# A nanobody interface with an Eggerthellaceae minor capsid protein

The target is a minor capsid protein from Eggerthellaceae, or possibly one domain of it.

Target sequence: MIPPIPISVRTSSIRVRKPVESDFGGEYGEPETIENVRFEGVSAMVRDEYRLVDGAKGLLWVDATSKGAFAIPEGSLVSVDGGEWLTAASVAPFKGFGTRIHHWEIQLS

Starting binder, a 114-residue nanobody: DVQLQESGGGLVQAGGSLRLSCAASGSTSNIIRMGWWRQAPGKEREFVARITMFGGIMLADSVKGRFTISIDSAENTLALQMNRLKPEDTAVYYCFASSNKQYWGQGTQVTVSS

Predicted complex (target, then binder):
């Protein structure tokens, strides 16, 4: 069994607005909060270790035990700790043993 | 605080293999990833490989297929298996560990002769 990401390194909260299907795109739902997440800002080290895309602002870690956690759809808008709205440019789920999600690693741009 | 101790470096002929180890001690419970960076003379440090404590592995393209990264959780020991070594792999290899802070080992020399 793989333990949760330690709470001591999950010191951020996020607001998430999921994309809403529309004929023209660009519409988003009401904000939802996820607490106890980890945000790592862009640096040369993080960029290379995670192959961040050009323009990425950082890497977001959401543990399955984060309060309010859900599978954030790609393209969602995400605000970290009340900051600017960024886009979830990629969402990578990671599983433990079996089929349950352990956490997500999300590039924000 | 976390202390990192590298071992396993040395001189090897091209095509050969080496296995680097990095033992972590101290306050290790908050480490979320470990890995290796390397630095050749006159060059900037470059990423080699990392593994998260949750099984996420990333290798630099230059070492993919030749290097394998693993961790022995029972001994808190990170390993880098380096196969089919090339002279271009010659560098000081640094172990790192990340939590709220970044920790670095002192480095171990790997020299690959042609």

Numbering runs sequentially along each chain and follows no antibody scheme. The site on the target includes a helical stretch carrying Met45, Asp48, Glu49 and Tyr50, followed by Arg51 in a loop. Strands contribute Arg38, Glu40, Trp61, His102 and His103, and the N-terminal segment adds Ile2, Ile5, Pro6, Ser8 and Val9.

All structures and effects on binding here are computed, not measured. Each mutant is made from and compared with the current lead, the best design so far, which is initially the starting binder.

## CDR2 and CDR1 at the helices and strands

Introduce p.Arg50Lys and the result is a predicted decline in binding. In CDR2, Arg50 lies against target Glu49 and Tyr50 and hydrogen-bonds to the Glu49 backbone. Lysine keeps the charge and packing but loses the bond, which suggests that positive charge alone is not enough here. Arg50 stays.

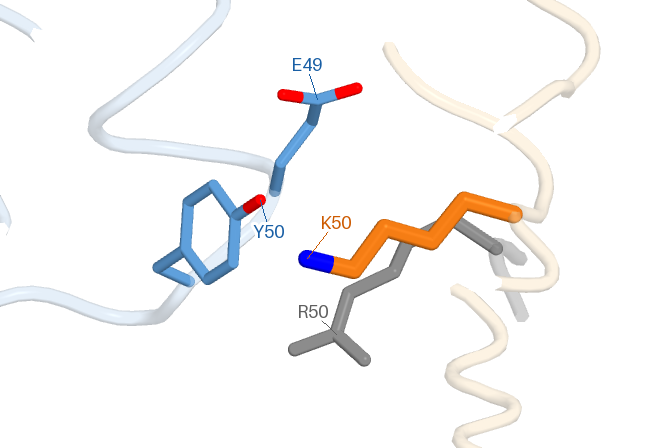
The p.Arg50Lys replacement beside target Glu49 and Tyr50, with the old side chain in gray, the new one in orange and target residues in blue. In every panel, a dashed line is a polar contact in that particular model; some don't hold up in repeat predictions, and the text doesn't count them.

Once p.Ile32Asp and p.Arg33Ser are made, the modelled interaction is severely undermined. In CDR1 of the lead, Ile32 rests on target Pro6 and Arg38, while Arg33 forms salt bridges with target Glu40 and Glu49 and contacts Tyr50. The mutant cannot be placed reliably and is dropped. Removing a positive charge and adding a negative one near two glutamates may be responsible, but the replacements cannot be judged separately.

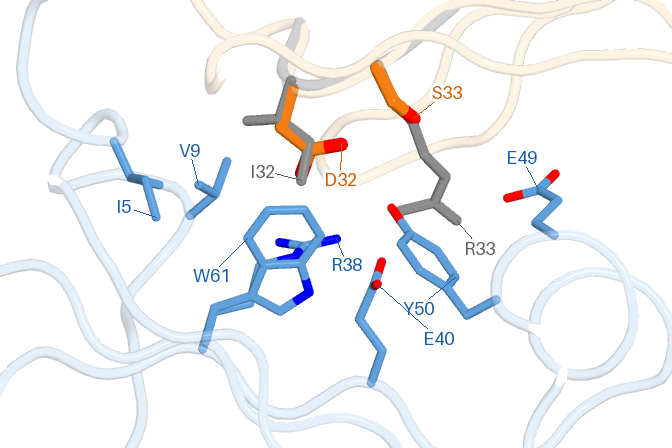
The p.Ile32Asp and p.Arg33Ser mutant laid onto the earlier design's pose, near target Arg38, Glu40, Glu49 and Tyr50.

For p.Asn30Ser, the computed effect on binding is neutral. Asn30 in CDR1 hydrogen-bonds to target Ser8, whereas the shorter serine only grazes Pro6, Ser8 and Val9. That bond appears to contribute little, and the lead is unchanged.

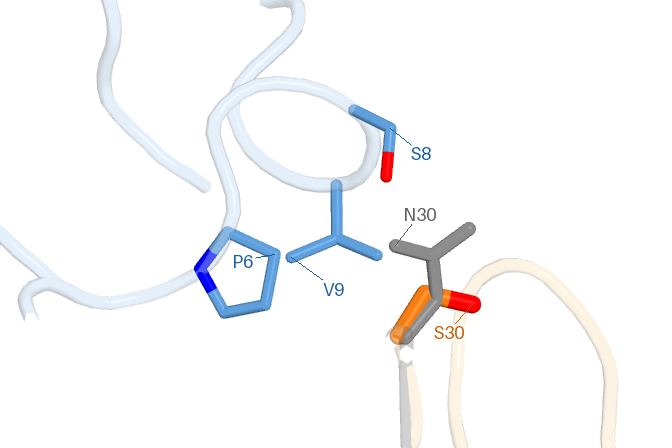
The p.Asn30Ser replacement with target Pro6, Ser8 and Val9.

## CDR2 at the isoleucine and histidine patch

The binder bearing p.Phe54Tyr is predicted to outperform the current lead. Both rings sit against target Ile2, Ile5, Trp61, His102 and His103, so the contacts do not explain the gain. A hydroxyl may suit a patch that mixes nonpolar side chains with histidines. This mutant becomes the current lead.

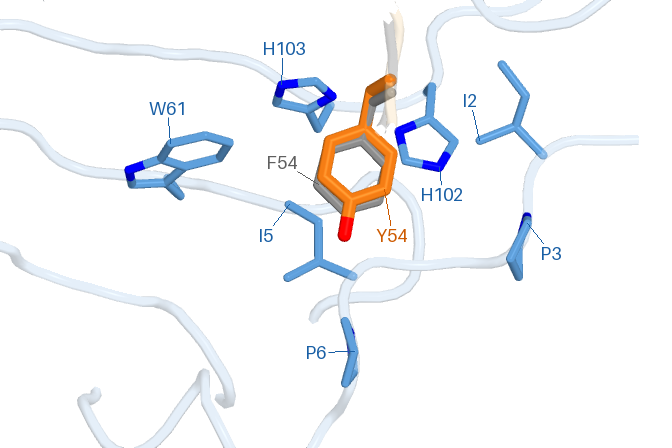
The p.Phe54Tyr replacement among target Ile2, Ile5, Trp61, His102 and His103.

After p.Tyr54Glu and p.Leu59Pro, the modelled interface is plausibly less stable. Glu54 keeps contact with target Ile2 and His103, loses Ile5, Trp61 and His102, and brings its negative charge near Glu105. Binder Pro59 preserves leucine's backbone hydrogen bond to target Arg51. The contacts point toward the glutamate, though a cost from proline cannot be excluded. Neither is kept.

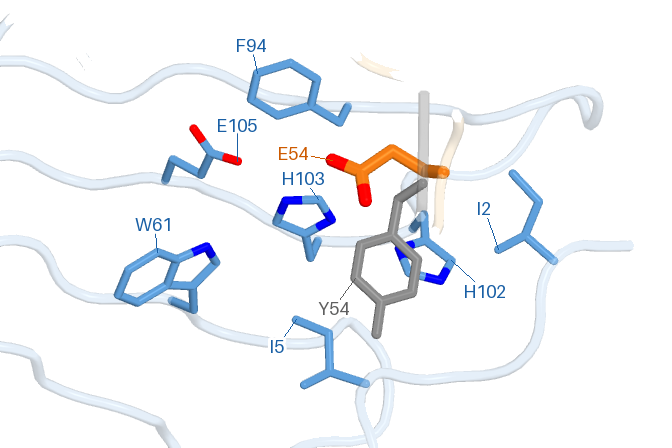
The p.Tyr54Glu replacement with target Ile2, Ile5, His103 and Glu105.

According to the structural model, p.Tyr54Thr decreases binding. Threonine reaches target Ile2, His102 and His103 but no longer Ile5 or Trp61. Binder Met53 picks up contacts with target Pro3 and Ile5, apparently without making up for the missing ring. Tyr54 stays.

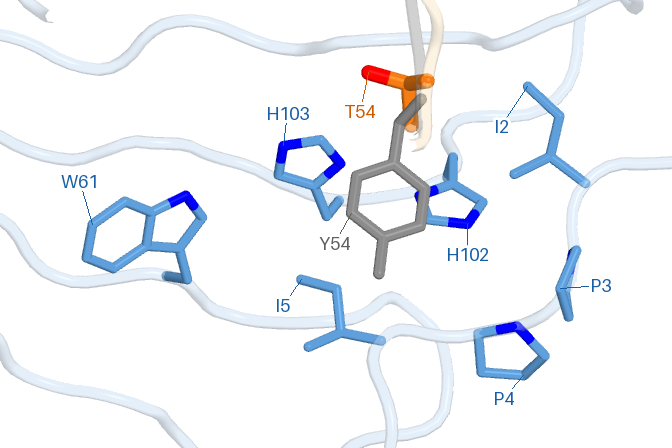
The p.Tyr54Thr replacement with target Ile2, Ile5, Trp61, His102 and His103.

## The CDR loops across the site

Introduce p.Arg33Phe with p.Met58Gly and predicted binding falls steeply, with no dependable bound arrangement. Phenylalanine cannot form Arg33's salt bridges to target Glu40 and Glu49, and glycine removes the CDR2 side chain that lies against target Arg51. Either loss could matter, and the pair is discarded.

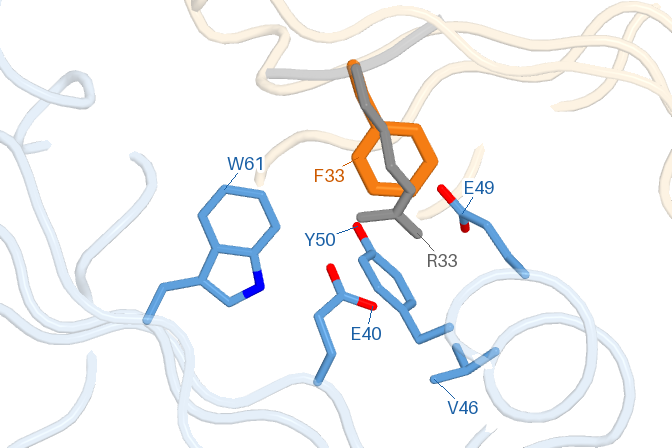
The p.Arg33Phe replacement near target Glu40, Glu49 and Tyr50.

Once p.Asn30Tyr and p.Asn100Gly are made, the interaction is expected to be much weaker. In the lead, Asn30 bonds to target Ser8, and Asn100 in CDR3 only brushes target Ser8, Val9 and Arg38. The mutant's position on the target is uncertain, so crowding by tyrosine and a loop loosened by glycine are only possible explanations. Both asparagines remain.

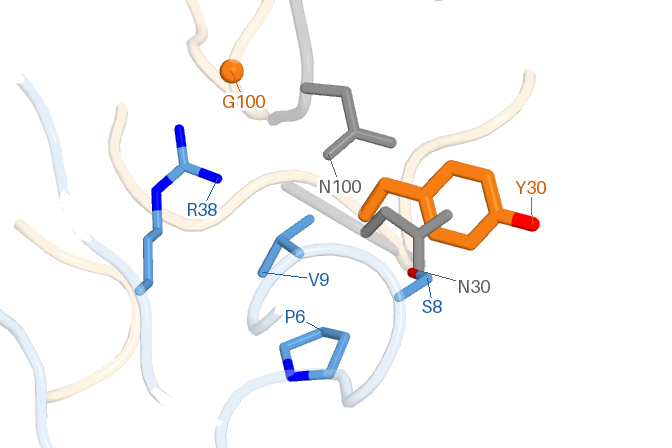
The p.Asn30Tyr and p.Asn100Gly replacements near target Pro6, Ser8, Val9 and Arg38.

For p.Tyr54His, the predicted effect on binding is strongly unfavorable. Histidine still meets target Ile2, Ile5, His102 and His103, and trades Trp61 for Phe94, while binder Lys64 comes near the like charge of target Arg51. A smaller, more polar ring may suit the isoleucines poorly, but these modest changes do not explain so large a drop. The lead keeps tyrosine.

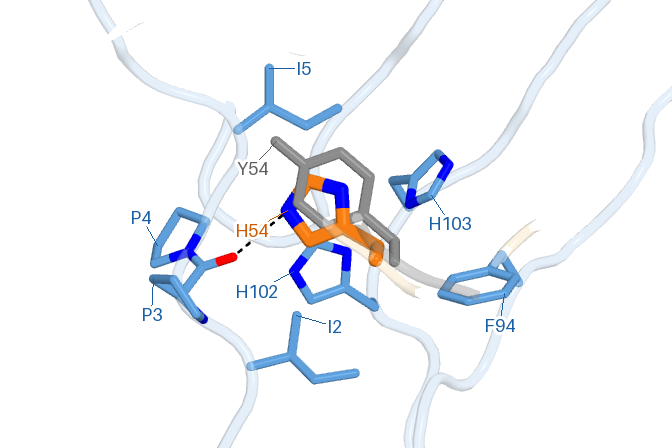
The p.Tyr54His replacement among target Ile2, Ile5, Phe94, His102 and His103.

## CDR3 and CDR1 near target Val9 and Arg38

The binder bearing p.Asn100Gly is predicted to underperform the current lead. Asparagine's light contacts with target Ser8, Val9 and Arg38 shrink to a light contact with Val9, so the cost may lie more in CDR3 shape than in packing. The decline is smaller than with p.Asn30Tyr alongside, suggesting that Tyr30 adds harm in that pair. Glycine is not adopted.

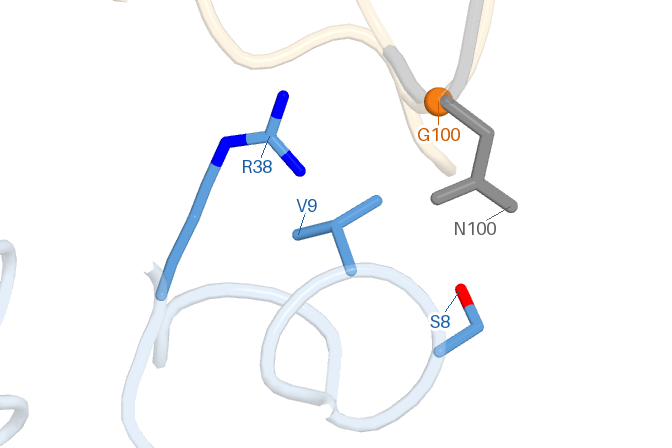
The p.Asn100Gly replacement with target Ser8, Val9 and Arg38.

After p.Ile32Asn and p.Asn100Pro, the computed interface is plausibly far less stable. Ile32 in the current lead rests on target Arg38 and Trp61, and Asn100 makes only glancing contacts. The mutant yields no trustworthy placement and is set aside. Lost nonpolar packing, a CDR3 backbone constrained by proline, or both could be the cause.

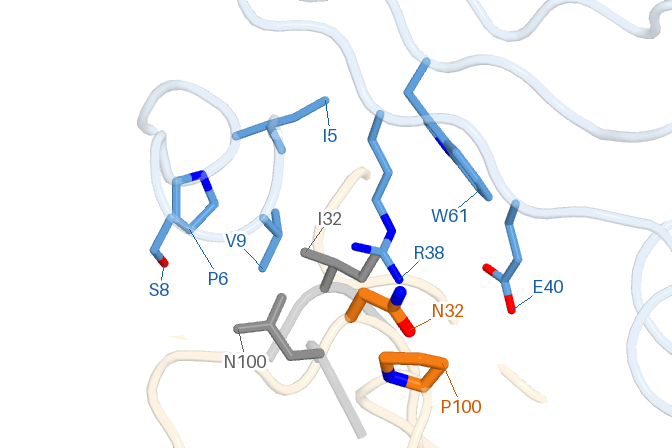
The p.Ile32Asn and p.Asn100Pro replacements near target Ser8, Val9, Arg38 and Trp61.

In the structural model, p.Asn30Ser with p.Asn100Ser decreases binding. Ser30 gives up the hydrogen bond to target Ser8, and Ser100 just skims target Val9 and Arg38. Since p.Asn30Ser alone is neutral in the starting binder, position 100 is the likelier cause. The lead is unchanged.

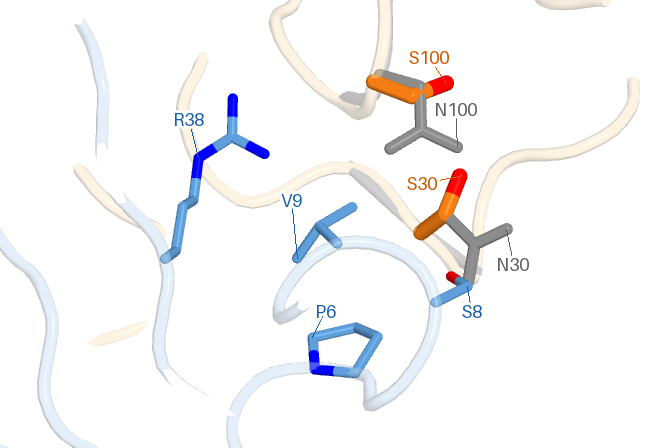
The p.Asn30Ser and p.Asn100Ser replacements with target Pro6, Ser8, Val9 and Arg38.

## Around target Glu49 and Tyr50

Introduce p.Arg33Gly and what follows is a large predicted loss of binding, with no reliable model of the complex. Glycine can supply neither the salt bridges to target Glu40 and Glu49 nor the packing against Tyr50, and it may also loosen CDR1. This lone replacement marks position 33 as important, and it is rejected.

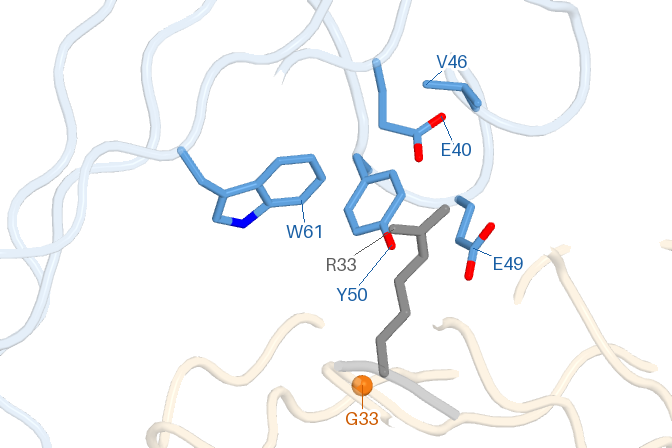
The p.Arg33Gly replacement near target Glu40, Glu49 and Tyr50.

Once p.Met58Leu is made, the predicted interaction is weakened. Methionine lies against target Arg51; leucine keeps that contact and adds Glu49 and Tyr50, while binder Arg33 gains a hydrogen bond to target Tyr50. These gains leave the decline unexplained and show that more contacts need not mean a better design. Met58 stays.

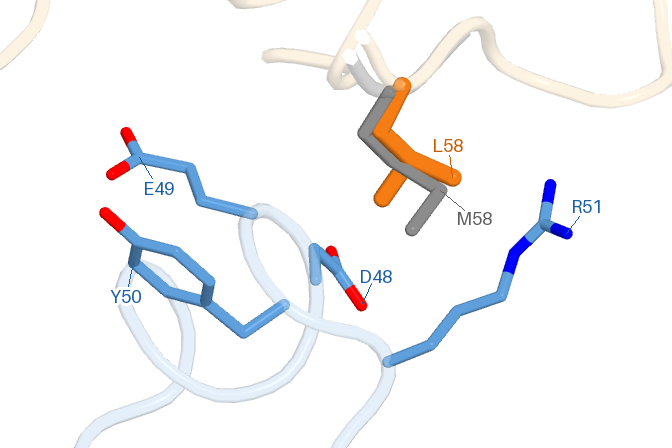
The p.Met58Leu replacement with target Asp48, Glu49, Tyr50 and Arg51.

For p.Arg33Tyr with p.Gln102Arg, the computed effect on binding is favorable. Tyr33 gives up arginine's salt bridges but hydrogen-bonds to target Glu49, lies against Glu49 and Tyr50, and puts no positive charge beside target Arg38. In CDR3, Arg102 keeps glutamine's contact with target Met45 and adds a salt bridge to Glu49. The pair may work by moving the charge to where it meets less repulsion, though neither replacement can be credited alone. Both enter the current lead.

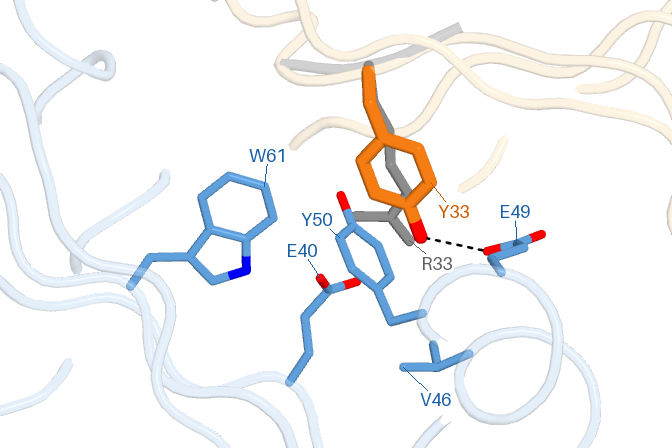
The p.Arg33Tyr replacement with target Glu40, Glu49 and Tyr50.

The binder bearing p.Arg50Tyr is predicted to fall far short of the current lead. Arginine bonds to the backbone of target Glu49 and rests against Glu49 and Tyr50, whereas the mutant finds no convincing position on the target. As with lysine, the missing guanidinium group may matter, and a rigid ring may also fit badly. Arg50 is retained.

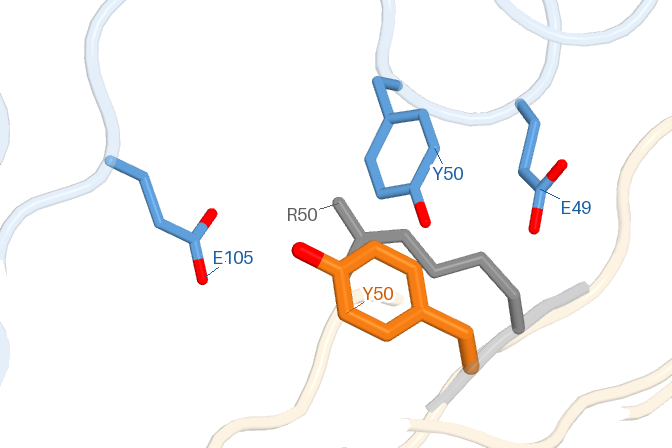
The binder's p.Arg50Tyr replacement near target Glu49, Tyr50 and Glu105.

## CDR1 and CDR3 from target Ser8 to Tyr50

After p.Asn30Ser in this newer lead, the modelled interface is plausibly as stable as before. The hydrogen bond to target Ser8 again gives way to faint contacts with Pro6, Ser8 and Val9, and binder Tyr33 gains a hydrogen bond to target Glu40. With no clear advantage, serine is not carried forward.

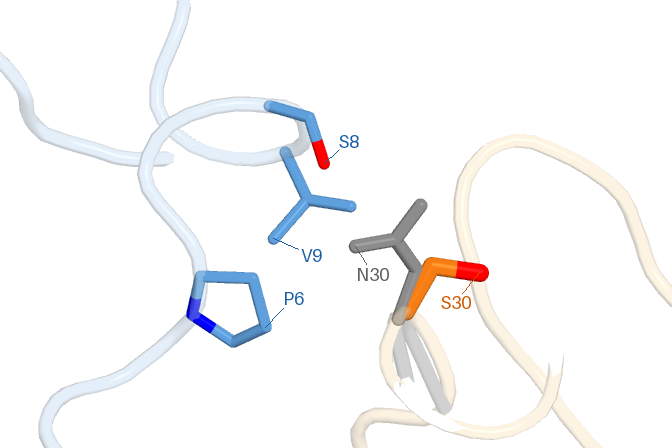
The p.Asn30Ser replacement beside target Pro6, Ser8 and Val9.

According to the model, p.Tyr33Leu with p.Ser99His greatly decreases binding. Leu33 loses the hydrogen bond to target Glu49 and scarcely reaches Glu49 or Tyr50. In CDR3, His99 keeps serine's backbone hydrogen bond to target Arg38. The visible losses are at position 33, although the bulkier histidine may contribute. Neither is kept.

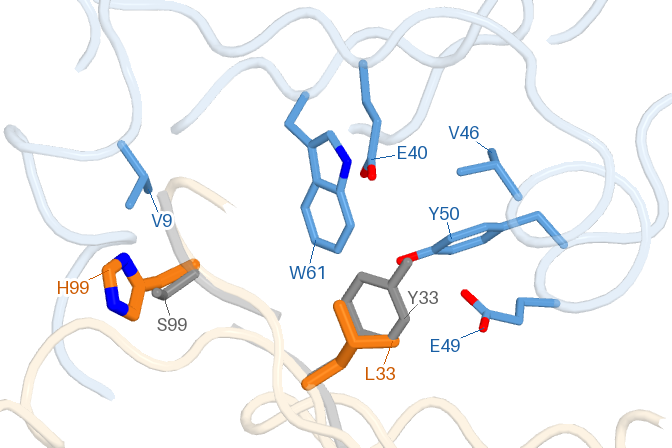
The p.Tyr33Leu and p.Ser99His replacements with target Val9, Glu40, Glu49 and Tyr50.

## The whole interface

The best design carries p.Arg33Tyr, p.Phe54Tyr and p.Gln102Arg. It is predicted to bind far better than the starting nanobody, and its interface is modelled with confidence.

Final sequence: DVQLQESGGGLVQAGGSLRLSCAASGSTSNIIYMGWWRQAPGKEREFVARITMYGGIMLADSVKGRFTISIDSAENTLALQMNRLKPEDTAVYYCFASSNKRYWGQGTQVTVSS

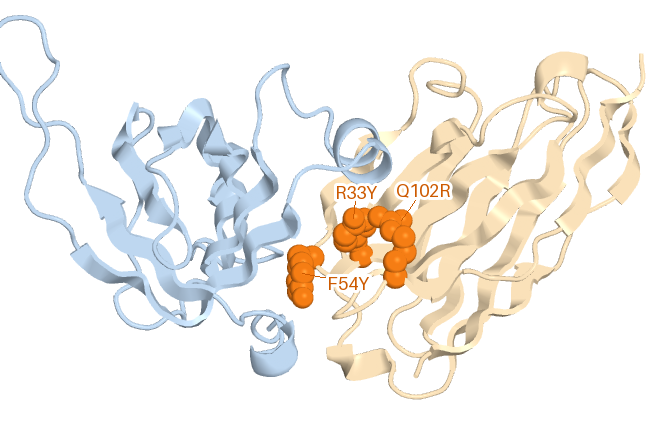
The whole final complex, with the target in pale blue, the binder in pale orange and side chains that differ from the start as orange spheres.

The predictions favor a binder that surrounds target Glu49 with hydrogen-bond donors and positive charge: arginine at binder position 50, and tyrosine at 33 paired with arginine at 102. At binder position 54 they favor a six-membered aromatic ring, tyrosine above phenylalanine, against target Ile2, Ile5, His102 and His103. They also prefer Met58 and Asn100 to the alternatives tried, while position 30 accepts asparagine or serine.

Framework Trp37, Phe47 and Trp104 cover the target helix, binder Asp61 forms a salt bridge with target Arg51, and binder Ile32 lies against target Val9, Arg38 and Trp61. None of these is varied alone, so the case for keeping them rests mainly on their modelled contacts.

The predictions disfavor glycine at binder position 33, lysine or tyrosine at 50, and threonine or histidine at 54. On less direct evidence from paired replacements, they also argue against a bulky ring at 30, polar residues at 32, short or purely nonpolar side chains at 33, and a negative charge at 54 near target Glu105.